# Mutations in a minibinder against a nucleoside 2-deoxyribosyltransferase

An arginine at the very end of the target chain marked one edge of the site, a largely helical surface on a nucleoside 2-deoxyribosyltransferase from the PVC group. The binder was a helical miniprotein of 72 residues. All structures and effects were computed, and none was measured experimentally.

Target sequence: MRFFLAGIMQGSHVGSLVHRQDYRAQLKEILLRHFPGADIYDPWADHSGSLEYADDLGRDVFLKHNAMCGEVDVVVAYIPEASMGTAIEIWEAHRAGKVVLMISPLKHNWAVKFLSDEIYATMEDFLRELELGHVGRKIAAAQLAKQR

Starting design: MSAEELLDMAIIMLYLINLDGFFAYLRAAQKKEGLSEEEYLDLGEEIASEDFFDKNYDKYMKKVKEYEKEHQ

Predicted complex (target, then binder):
């Protein structure tokens, strides 16, 4: 199963399970523990210096990530606040019939509400549901619903 | 395997978060019973539902633990 980690940023928005300085590495490790053999792409691991990219490289990386979101099985999107780049990525996943798991307090935002298969208000809620086995079950349910 | 045994294996795979195994056994159960595509999807969605999980958790967690002992 292939995952794309969208909108995930270093920062203070992560709960008690993930230390701020190692947040993304810990999220990836937690996901691998629950989905053994998964292929998890973290765009920040490869492109942490992207703000310094020349326009040609920035364009290529941006368009590559958008295309990847339509090719993976699941996008896990962390949107603590509105992001145009992340909105485009979840749109690509949604229109390609891929599963979108949303971690965002913005449950009334139409992009968050209508492009997601599941919404978790916080990272802590997502991690708790993951530990309980509910995230995997809901991925399966969303994949079944999309085959209709 | 019987259709019931295939379905039990699908649920065990789901609880192990082996989604490839879940869909493979669910398709095998579909073929064994001659279920339509709609019946297959309805069955899969029922099994993946929160209500089914809440009602059947103890039964299938026991089966999961037995499976894990055999496939260490």
């Amino acid at each position: 199963m292939r995952f794309f980690l969208a909108g995930i940023m270093q920062g203070s928005h992560v709960g008690s399970l993930v230390h701020r300085q190692d947040y993304r590495a810990q999220l990836k490790e937690i996901l691998l523990r629950h989905f053994p053999g998964a292929d998890i792409y973290d765009p920040w691991a490869d492109h942490s210096g992207s703000l310094e990219y020349a326009d040609d490289l920035g364009r290529d990386v941006f368009l590559k990530h958008n295309a990847m979101c339509g090719e993976v099985d699941v996008v896990v999107a962390y949107i603590p606040e509105a992001s145009m780049g992340t909105a485009i990525e979840i749109w690509e996943a949604h229109r390609a019939g891929k599963v979108v798991l949303m971690i965002s307090p913005l449950k009334h935002n139409w992009a968050v509400k209508f492009l997601s298969d599941e919404i978790y208000a916080t990272m802590e809620d997502f991690l708790r549901e993951l530990e309980l086995g509910h995230v995997g079950r809901k991925i399966a349910a969303a994949q079944l619903a999309k085959q209709r | 395997m019987s259709a019931e045994e295939l379905l039990d294996m699908a649920i065990i795979m789901l609880y192990l978060i082996n989604l490839d195994g879940f869909f493979a056994y669910l398709r095998a159960a579909q073929k064994k019973e001659g279920l339509s595509e709609e019946e297959y999807l309805d069955l899969g969605e029922e099994i993946a539902s929160e209500d089914f999980f809440d009602k059947n958790y103890d039964k299938y967690m026991k089966k999961v633990k037995e499976y894990e002992k055999e496939h260490q």

That arginine, Arg148, formed salt bridges with Asp42 and Glu45 in the starting binder's third helix. The binder's second helix lay against target Met1, Ile139, Ala140, Gln143 and Leu144, its fourth met target His134 and Arg137, and a loop reached target His34 and Phe35. Each mutation was made in the binder, on the running best, and judged against that design.

Mutant 1. The mutation p.Ala48Val enlarged a third-helix alanine that touched target Ala141 and hydrogen-bonded through its backbone to target Arg137. It was expected to enhance affinity, and the mutant became the running best. Valine kept both interactions and also reached target Leu144, while binder Leu19 gained target Ala140. The added nonpolar contact may have helped in this background.

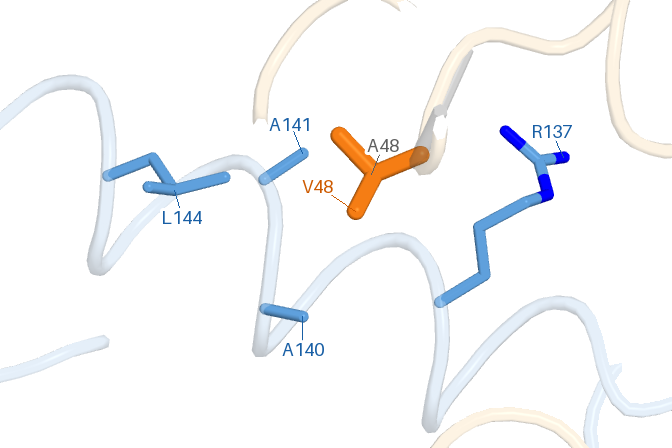
Binder p.Ala48Val near target Arg137, Ala141 and Leu144, with the old side chain gray, the new one orange and target residues blue. The close-ups each come from a single predicted structure, whose polar contacts are dashed; only those that persist from model to model count as bonds in the text.

Mutant 2. In the fourth helix, p.Phe53Asn replaced a ring that rested on target His134 and Arg137. The change was predicted to weaken binding and was dropped. Asparagine retained only Arg137, and the backbone hydrogen bond from binder Val48 to that arginine disappeared. A small amide probably could not span the histidine and arginine as the broad aromatic ring had.

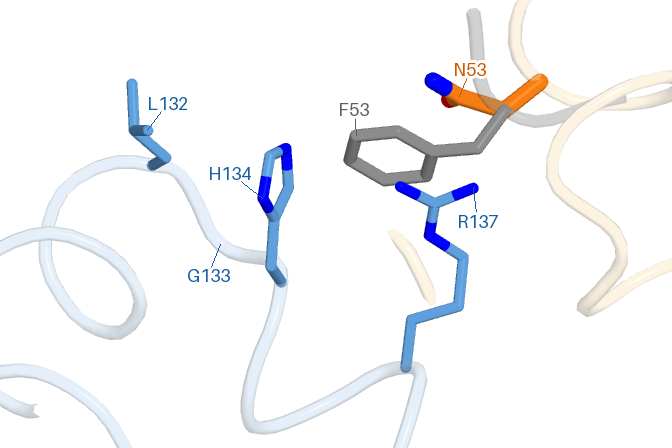
Binder p.Phe53Asn with target Leu132, Gly133, His134 and Arg137.

Mutant 3. Binder Ile17, in a loop against target His34 and Phe35, was made polar by p.Ile17Asn. This was predicted to be beneficial and joined Val48 in the running best. Asparagine preserved both contacts and added a hydrogen bond to the His34 backbone. A polar side chain seemed better suited than a branched hydrocarbon to a spot where target backbone was within reach.

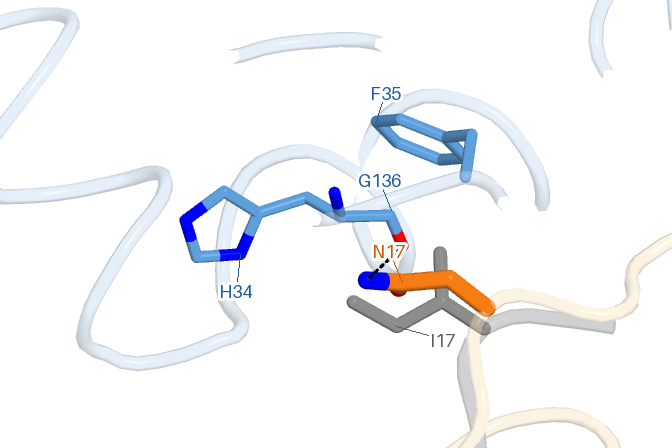
Binder p.Ile17Asn beside target His34, Phe35 and Gly136.

Mutant 4. With p.Glu50Trp, a large aromatic group replaced a fourth-helix glutamate that only grazed target Arg137. The mutant was expected to reduce affinity sharply and was set aside. Tryptophan lay against target His134 and Arg137, but binder Leu19, Phe22 and Phe23 all lost target Ala140. Binder Leu19 gained target Phe35, and binder Asp20 hydrogen-bonded to the backbone of target Met1. The bulky ring may have shifted the binder, displacing its second helix.

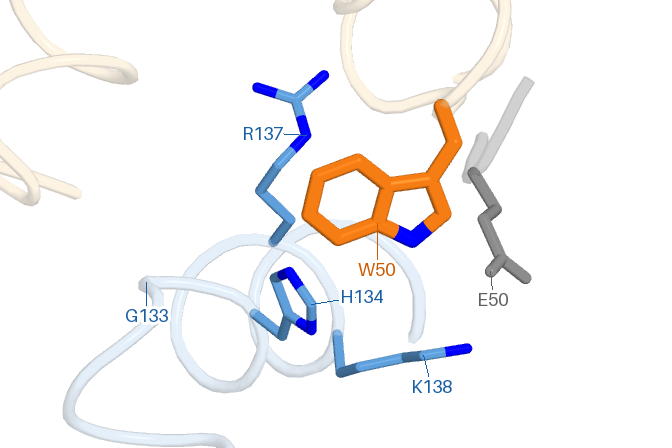
Binder p.Glu50Trp with target Gly133, His134, Arg137 and Lys138.

Mutant 5. The charge reversal p.Glu45Lys altered a third-helix residue that formed a salt bridge with target Arg148. It was predicted to be severely damaging and was not kept. The complex could not be modelled reliably, so the new contacts were unknown. Repulsion between the lysine and the arginine was a plausible cause.

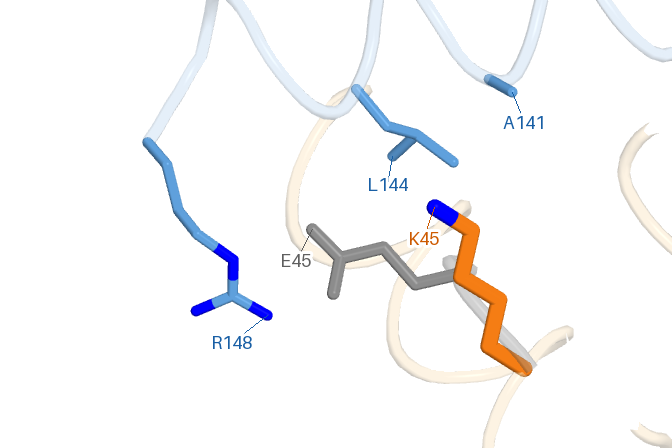
Binder p.Glu45Lys, laid onto the earlier design's pose, with target Ala141, Leu144 and Arg148.

Mutant 6. In the second helix, p.Leu19Glu put a charge where leucine contacted target Met1, Ile139 and Ala140. The predicted effect was neutral, and leucine stayed. Glutamate still met Met1 and Ile139 but lost Ala140, which binder Val48 picked up. Its methylene groups may have supplied enough of the nonpolar surface that leucine had offered.

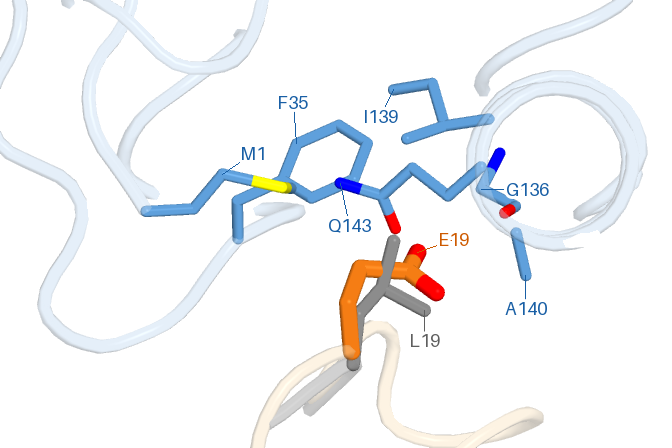
Binder p.Leu19Glu among target Met1, Phe35, Ile139 and Ala140.

Mutant 7. Binder Ser49, a loop residue in marginal contact with target Arg137, was lengthened by p.Ser49Met. Predicted binding was essentially unchanged, so the running best stood. Methionine also only skimmed the arginine, apparently finding no pocket to fill. Binder Glu45, Glu50 and Phe53 gained contacts with target Leu144, Arg137 and Gly133, respectively, to no evident benefit.

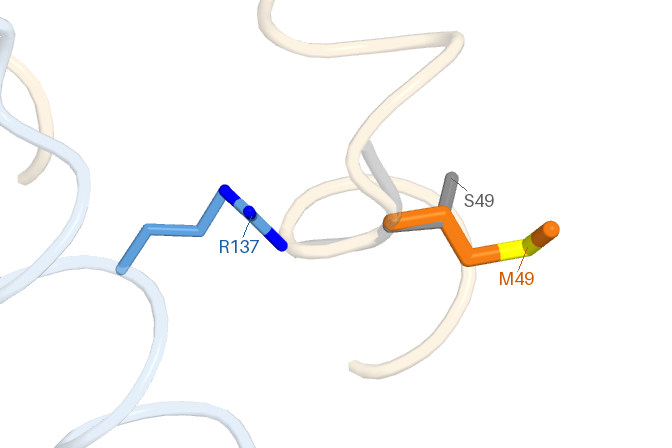
Binder p.Ser49Met next to target Arg137.

Mutant 8. The reversion p.Val48Ala shortened the valine that touched target Ala141 and Leu144 and hydrogen-bonded through its backbone to target Arg137. It was predicted to be neutral, and valine was retained. Alanine kept the hydrogen bond and Ala141 but lost Leu144, which binder Phe22 and Glu45 now touched, and binder Glu50 gained Arg137. These contacts may have compensated. The advantage that valine showed in the first mutant was therefore not evident with binder Asn17 present.

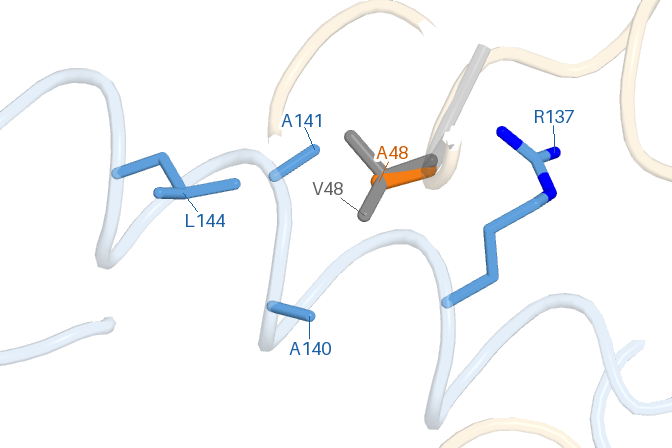
Binder p.Val48Ala with target Arg137, Ala140, Ala141 and Leu144.

Mutant 9. At the same position, p.Val48Trp introduced an indole ring where valine faced target Arg137, Ala141 and Leu144. Binding was predicted to weaken greatly, and the mutant was discarded. No dependable placement of the binder emerged. The helices had been close enough here for the binder's backbone to bond to the target, which probably left too little room for tryptophan.

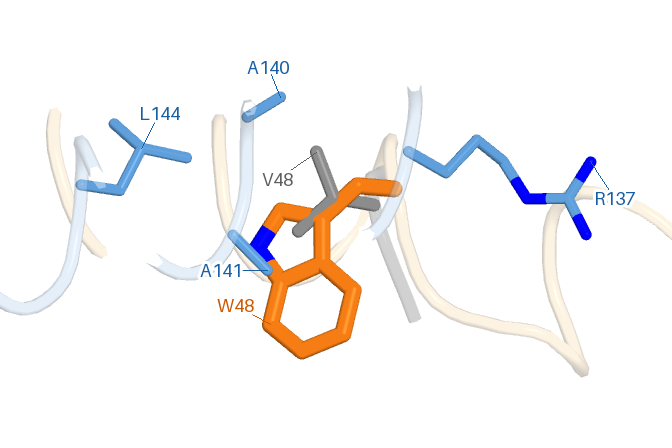
Binder p.Val48Trp with target Arg137, Ala140, Ala141 and Leu144.

Mutant 10. The mutation p.Glu45Val exchanged the glutamate paired with target Arg148 for a short, uncharged side chain. It was predicted to be tolerated, without a gain, and was not adopted. Valine made only glancing contact with target Leu144 and Arg148. This salt bridge thus appeared dispensable, suggesting that lysine's effect had come from adding a positive charge more than from removing a negative one.

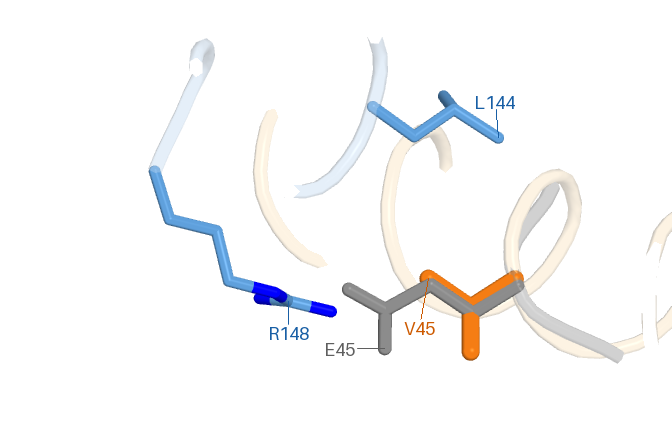
Binder p.Glu45Val beside target Leu144 and Arg148.

Mutant 11. At the binder's N-terminus, p.Met1Gln changed a residue that had no persistent contact with the target. The mutation was predicted to be strongly deleterious, so methionine remained. The mutant's position on the target was too uncertain to interpret, and the earlier contacts did not explain the result.

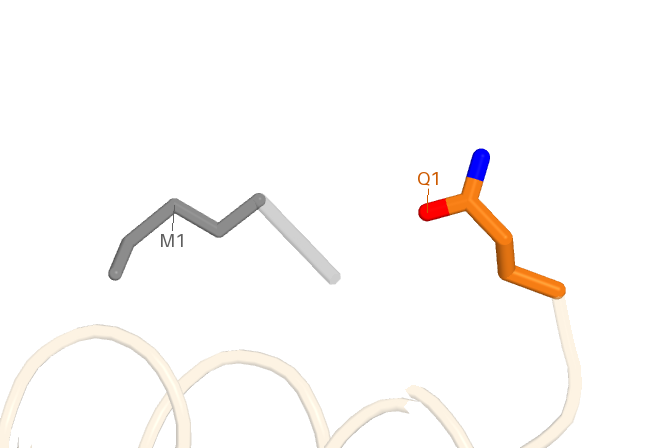
Binder p.Met1Gln, laid onto the earlier design's pose, with no target residue close enough to draw.

Mutant 12. Binder Phe23, on the second helix, covered target Ala140, Gln143 and Leu144 before p.Phe23Asp made it short and acidic. Affinity was expected to stay about level, and the running best was kept. Aspartate had no lasting target contact, while binder Tyr40 came to rest on Leu144. The tyrosine may have made up for the missing ring.

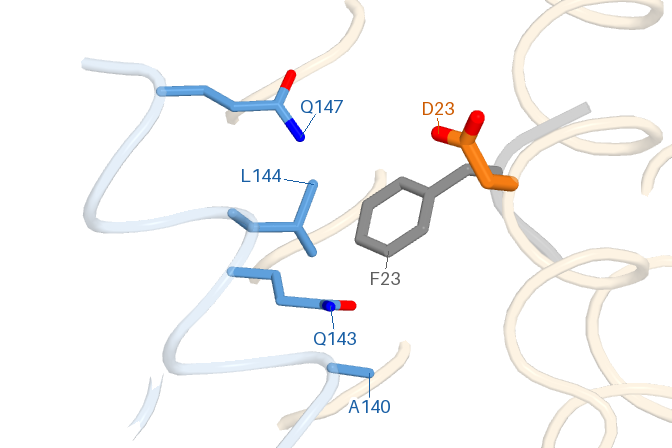
Binder p.Phe23Asp with target Ala140, Gln143, Leu144 and Gln147.

Mutant 13. In the first helix, p.Leu16Ser trimmed a leucine that lightly brushed target His34 and Pro36. This was predicted to be neutral and was not carried forward. Serine brushed the same residues, while binder Val48 gained target Ala140 and binder Phe53 gained target Gly133. The position was probably too peripheral for the loss of bulk to matter.

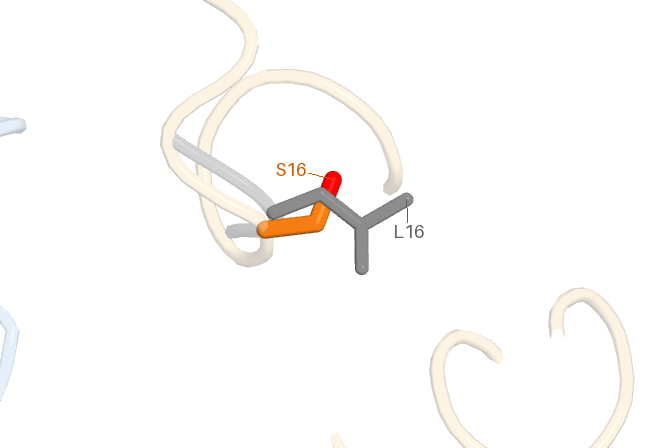
Binder p.Leu16Ser, with no target residue near enough to be shown.

Mutant 14. With p.Glu46Phe, an aromatic ring replaced a third-helix glutamate that lacked any consistent partner on the target. No real change in affinity was expected, and glutamate stayed. Phenylalanine found no partner either, although binder Glu50 gained target Arg137. Hydrophobic surface presumably added little where the target could not bury it.

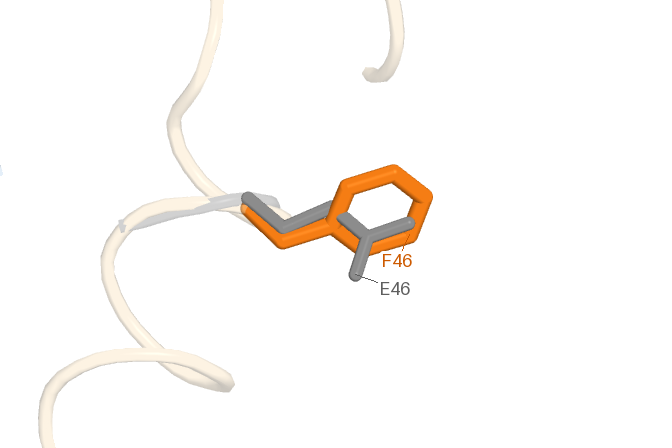
Binder p.Glu46Phe, with no target residue within drawing distance.

Mutant 15. The mutation p.Asn17Val replaced the loop asparagine that touched target His34 and Phe35 and hydrogen-bonded to the His34 backbone. It was expected to reduce affinity and was rejected. Valine kept only Phe35, losing His34 altogether. Like the original isoleucine, it was branched and nonpolar, which supported the inference that this spot preferred a polar group.

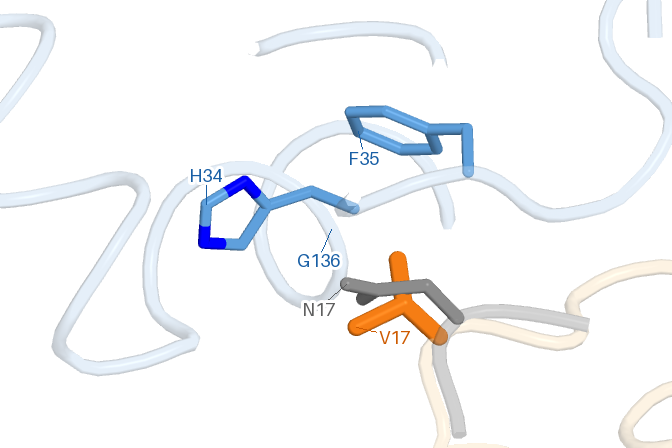
Binder p.Asn17Val beside target His34, Phe35 and Gly136.

Mutant 16. Binder Phe22, a second-helix residue lying against target Ala140, was made smaller by p.Phe22Val. The change was predicted to be tolerated but did not displace the running best. Valine had no stable target contact. Binder Tyr40 and Leu41 gained target Leu144, and Tyr40 hydrogen-bonded to target Gln147, whereas binder Leu19, Leu41 and Val48 lost target Ala140, Gln147 and Leu144, respectively. The gains and losses seemed to cancel.

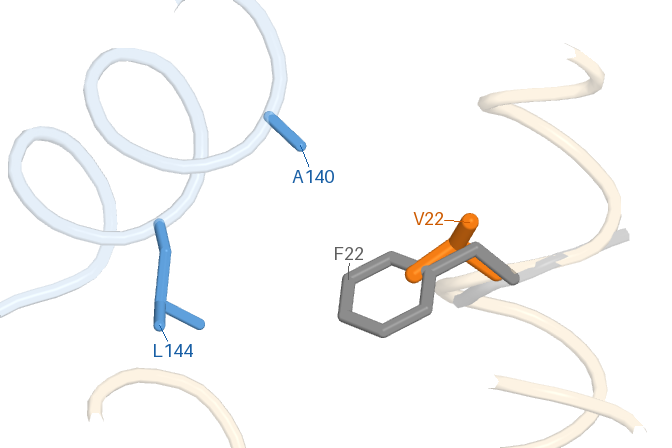
Binder p.Phe22Val near target Ala140 and Leu144.

Mutant 17. The mutation p.Glu45Ile substituted a branched hydrocarbon for the glutamate that bridged to target Arg148. Its predicted effect was neutral, and glutamate was again retained. Isoleucine gave up the salt bridge and settled against target Leu144. That contact may have offset the loss, though the valine result at this position suggested there was little to offset.

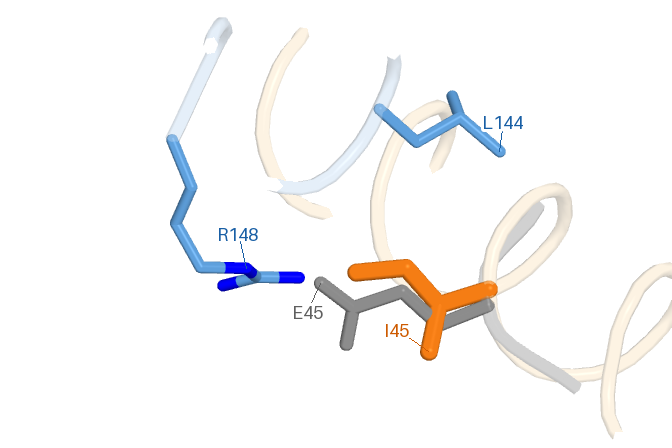
Binder p.Glu45Ile beside target Leu144 and Arg148.

Mutant 18. With p.Asn17Asp, a carboxylate replaced the amide that met target His34 and Phe35 and bonded to the His34 backbone. Binding was predicted to remain much the same, and asparagine stayed. Aspartate touched only Phe35, while binder Asp20 gained a hydrogen bond to the backbone of target Met1 and binder Leu19 lost target Ala140. The His34 bond therefore seemed not to be essential: either polarity itself mattered here, or the new bond compensated.

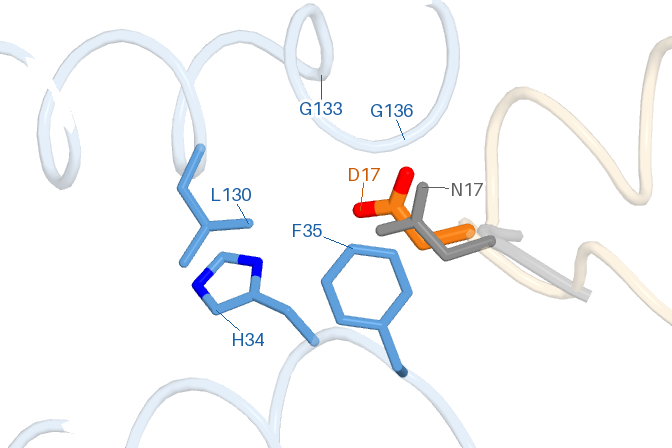
Binder p.Asn17Asp with target His34, Phe35, Gly133 and Gly136.

Mutant 19. In the second helix, p.Leu19Tyr placed a phenol ring where leucine contacted target Met1, Ile139 and Ala140. It was predicted to be deleterious and was not kept. Tyrosine held those contacts, added target Phe35 and hydrogen-bonded to the backbone of target Gly136. Binder Phe23, Val48 and Glu50 also gained target Gln147, Ala140 and Arg137, respectively. However, binder Asn17 no longer rested against target His34, and binder Phe22 and Phe23 lost Ala140. The larger ring may have pushed its neighbours out of more favorable positions.

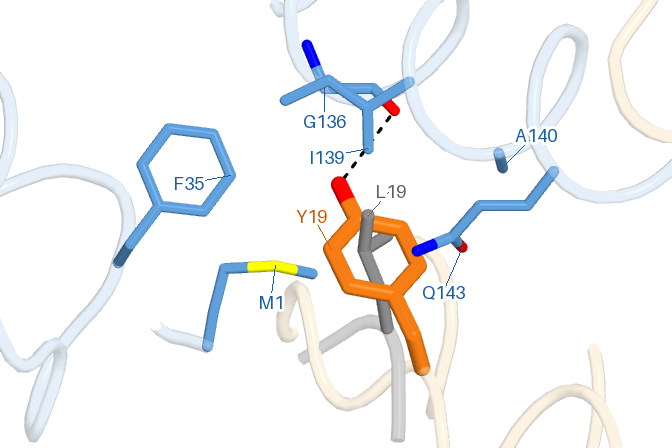
Binder p.Leu19Tyr among target Met1, Phe35, Gly136, Ile139 and Ala140.

The best design overall was mutant 3, which carried p.Ile17Asn and p.Ala48Val. Together these mutations were predicted to strengthen binding greatly relative to the start, and the interface was modelled with confidence.

Final design: MSAEELLDMAIIMLYLNNLDGFFAYLRAAQKKEGLSEEEYLDLGEEIVSEDFFDKNYDKYMKKVKEYEKEHQ

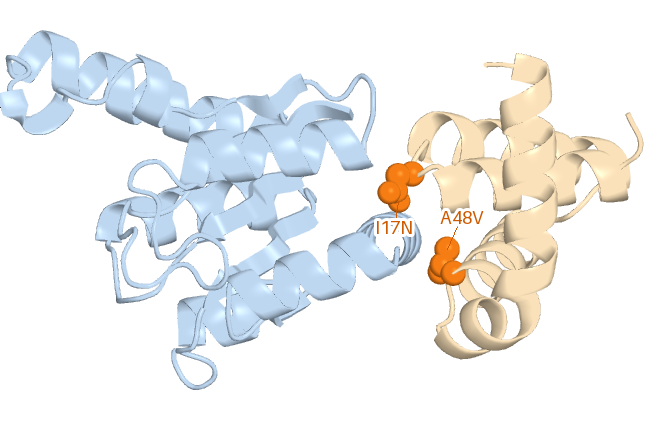
The final complex, with the target pale blue, the binder pale orange and the side chains that differ from the start as orange spheres.

The predictions favored a small polar residue at binder position 17, asparagine or aspartate, beside target His34 and Phe35. At position 53 they preferred phenylalanine to asparagine across target His134 and Arg137. Position 48 called for a compact side chain, valine or alanine, against target Ala141, with its backbone bonded to Arg137. Position 19 suited a medium-sized residue, leucine or glutamate, against target Met1 and Ile139. Binder Phe22 and Phe23 covered the patch around target Ala140, but each could be replaced singly, possibly because binder Tyr40 compensated. Near target Arg148, position 45 accepted acidic or aliphatic residues, while binder Leu41 and Asp42 made contacts that were never tested.

The changes predicted to be worth avoiding were a positive charge at binder position 45, large aromatic rings at 19, 48 and 50, and branched nonpolar residues at 17. Replacing the binder's first methionine with glutamine was also strongly disfavored, for reasons that remained unclear.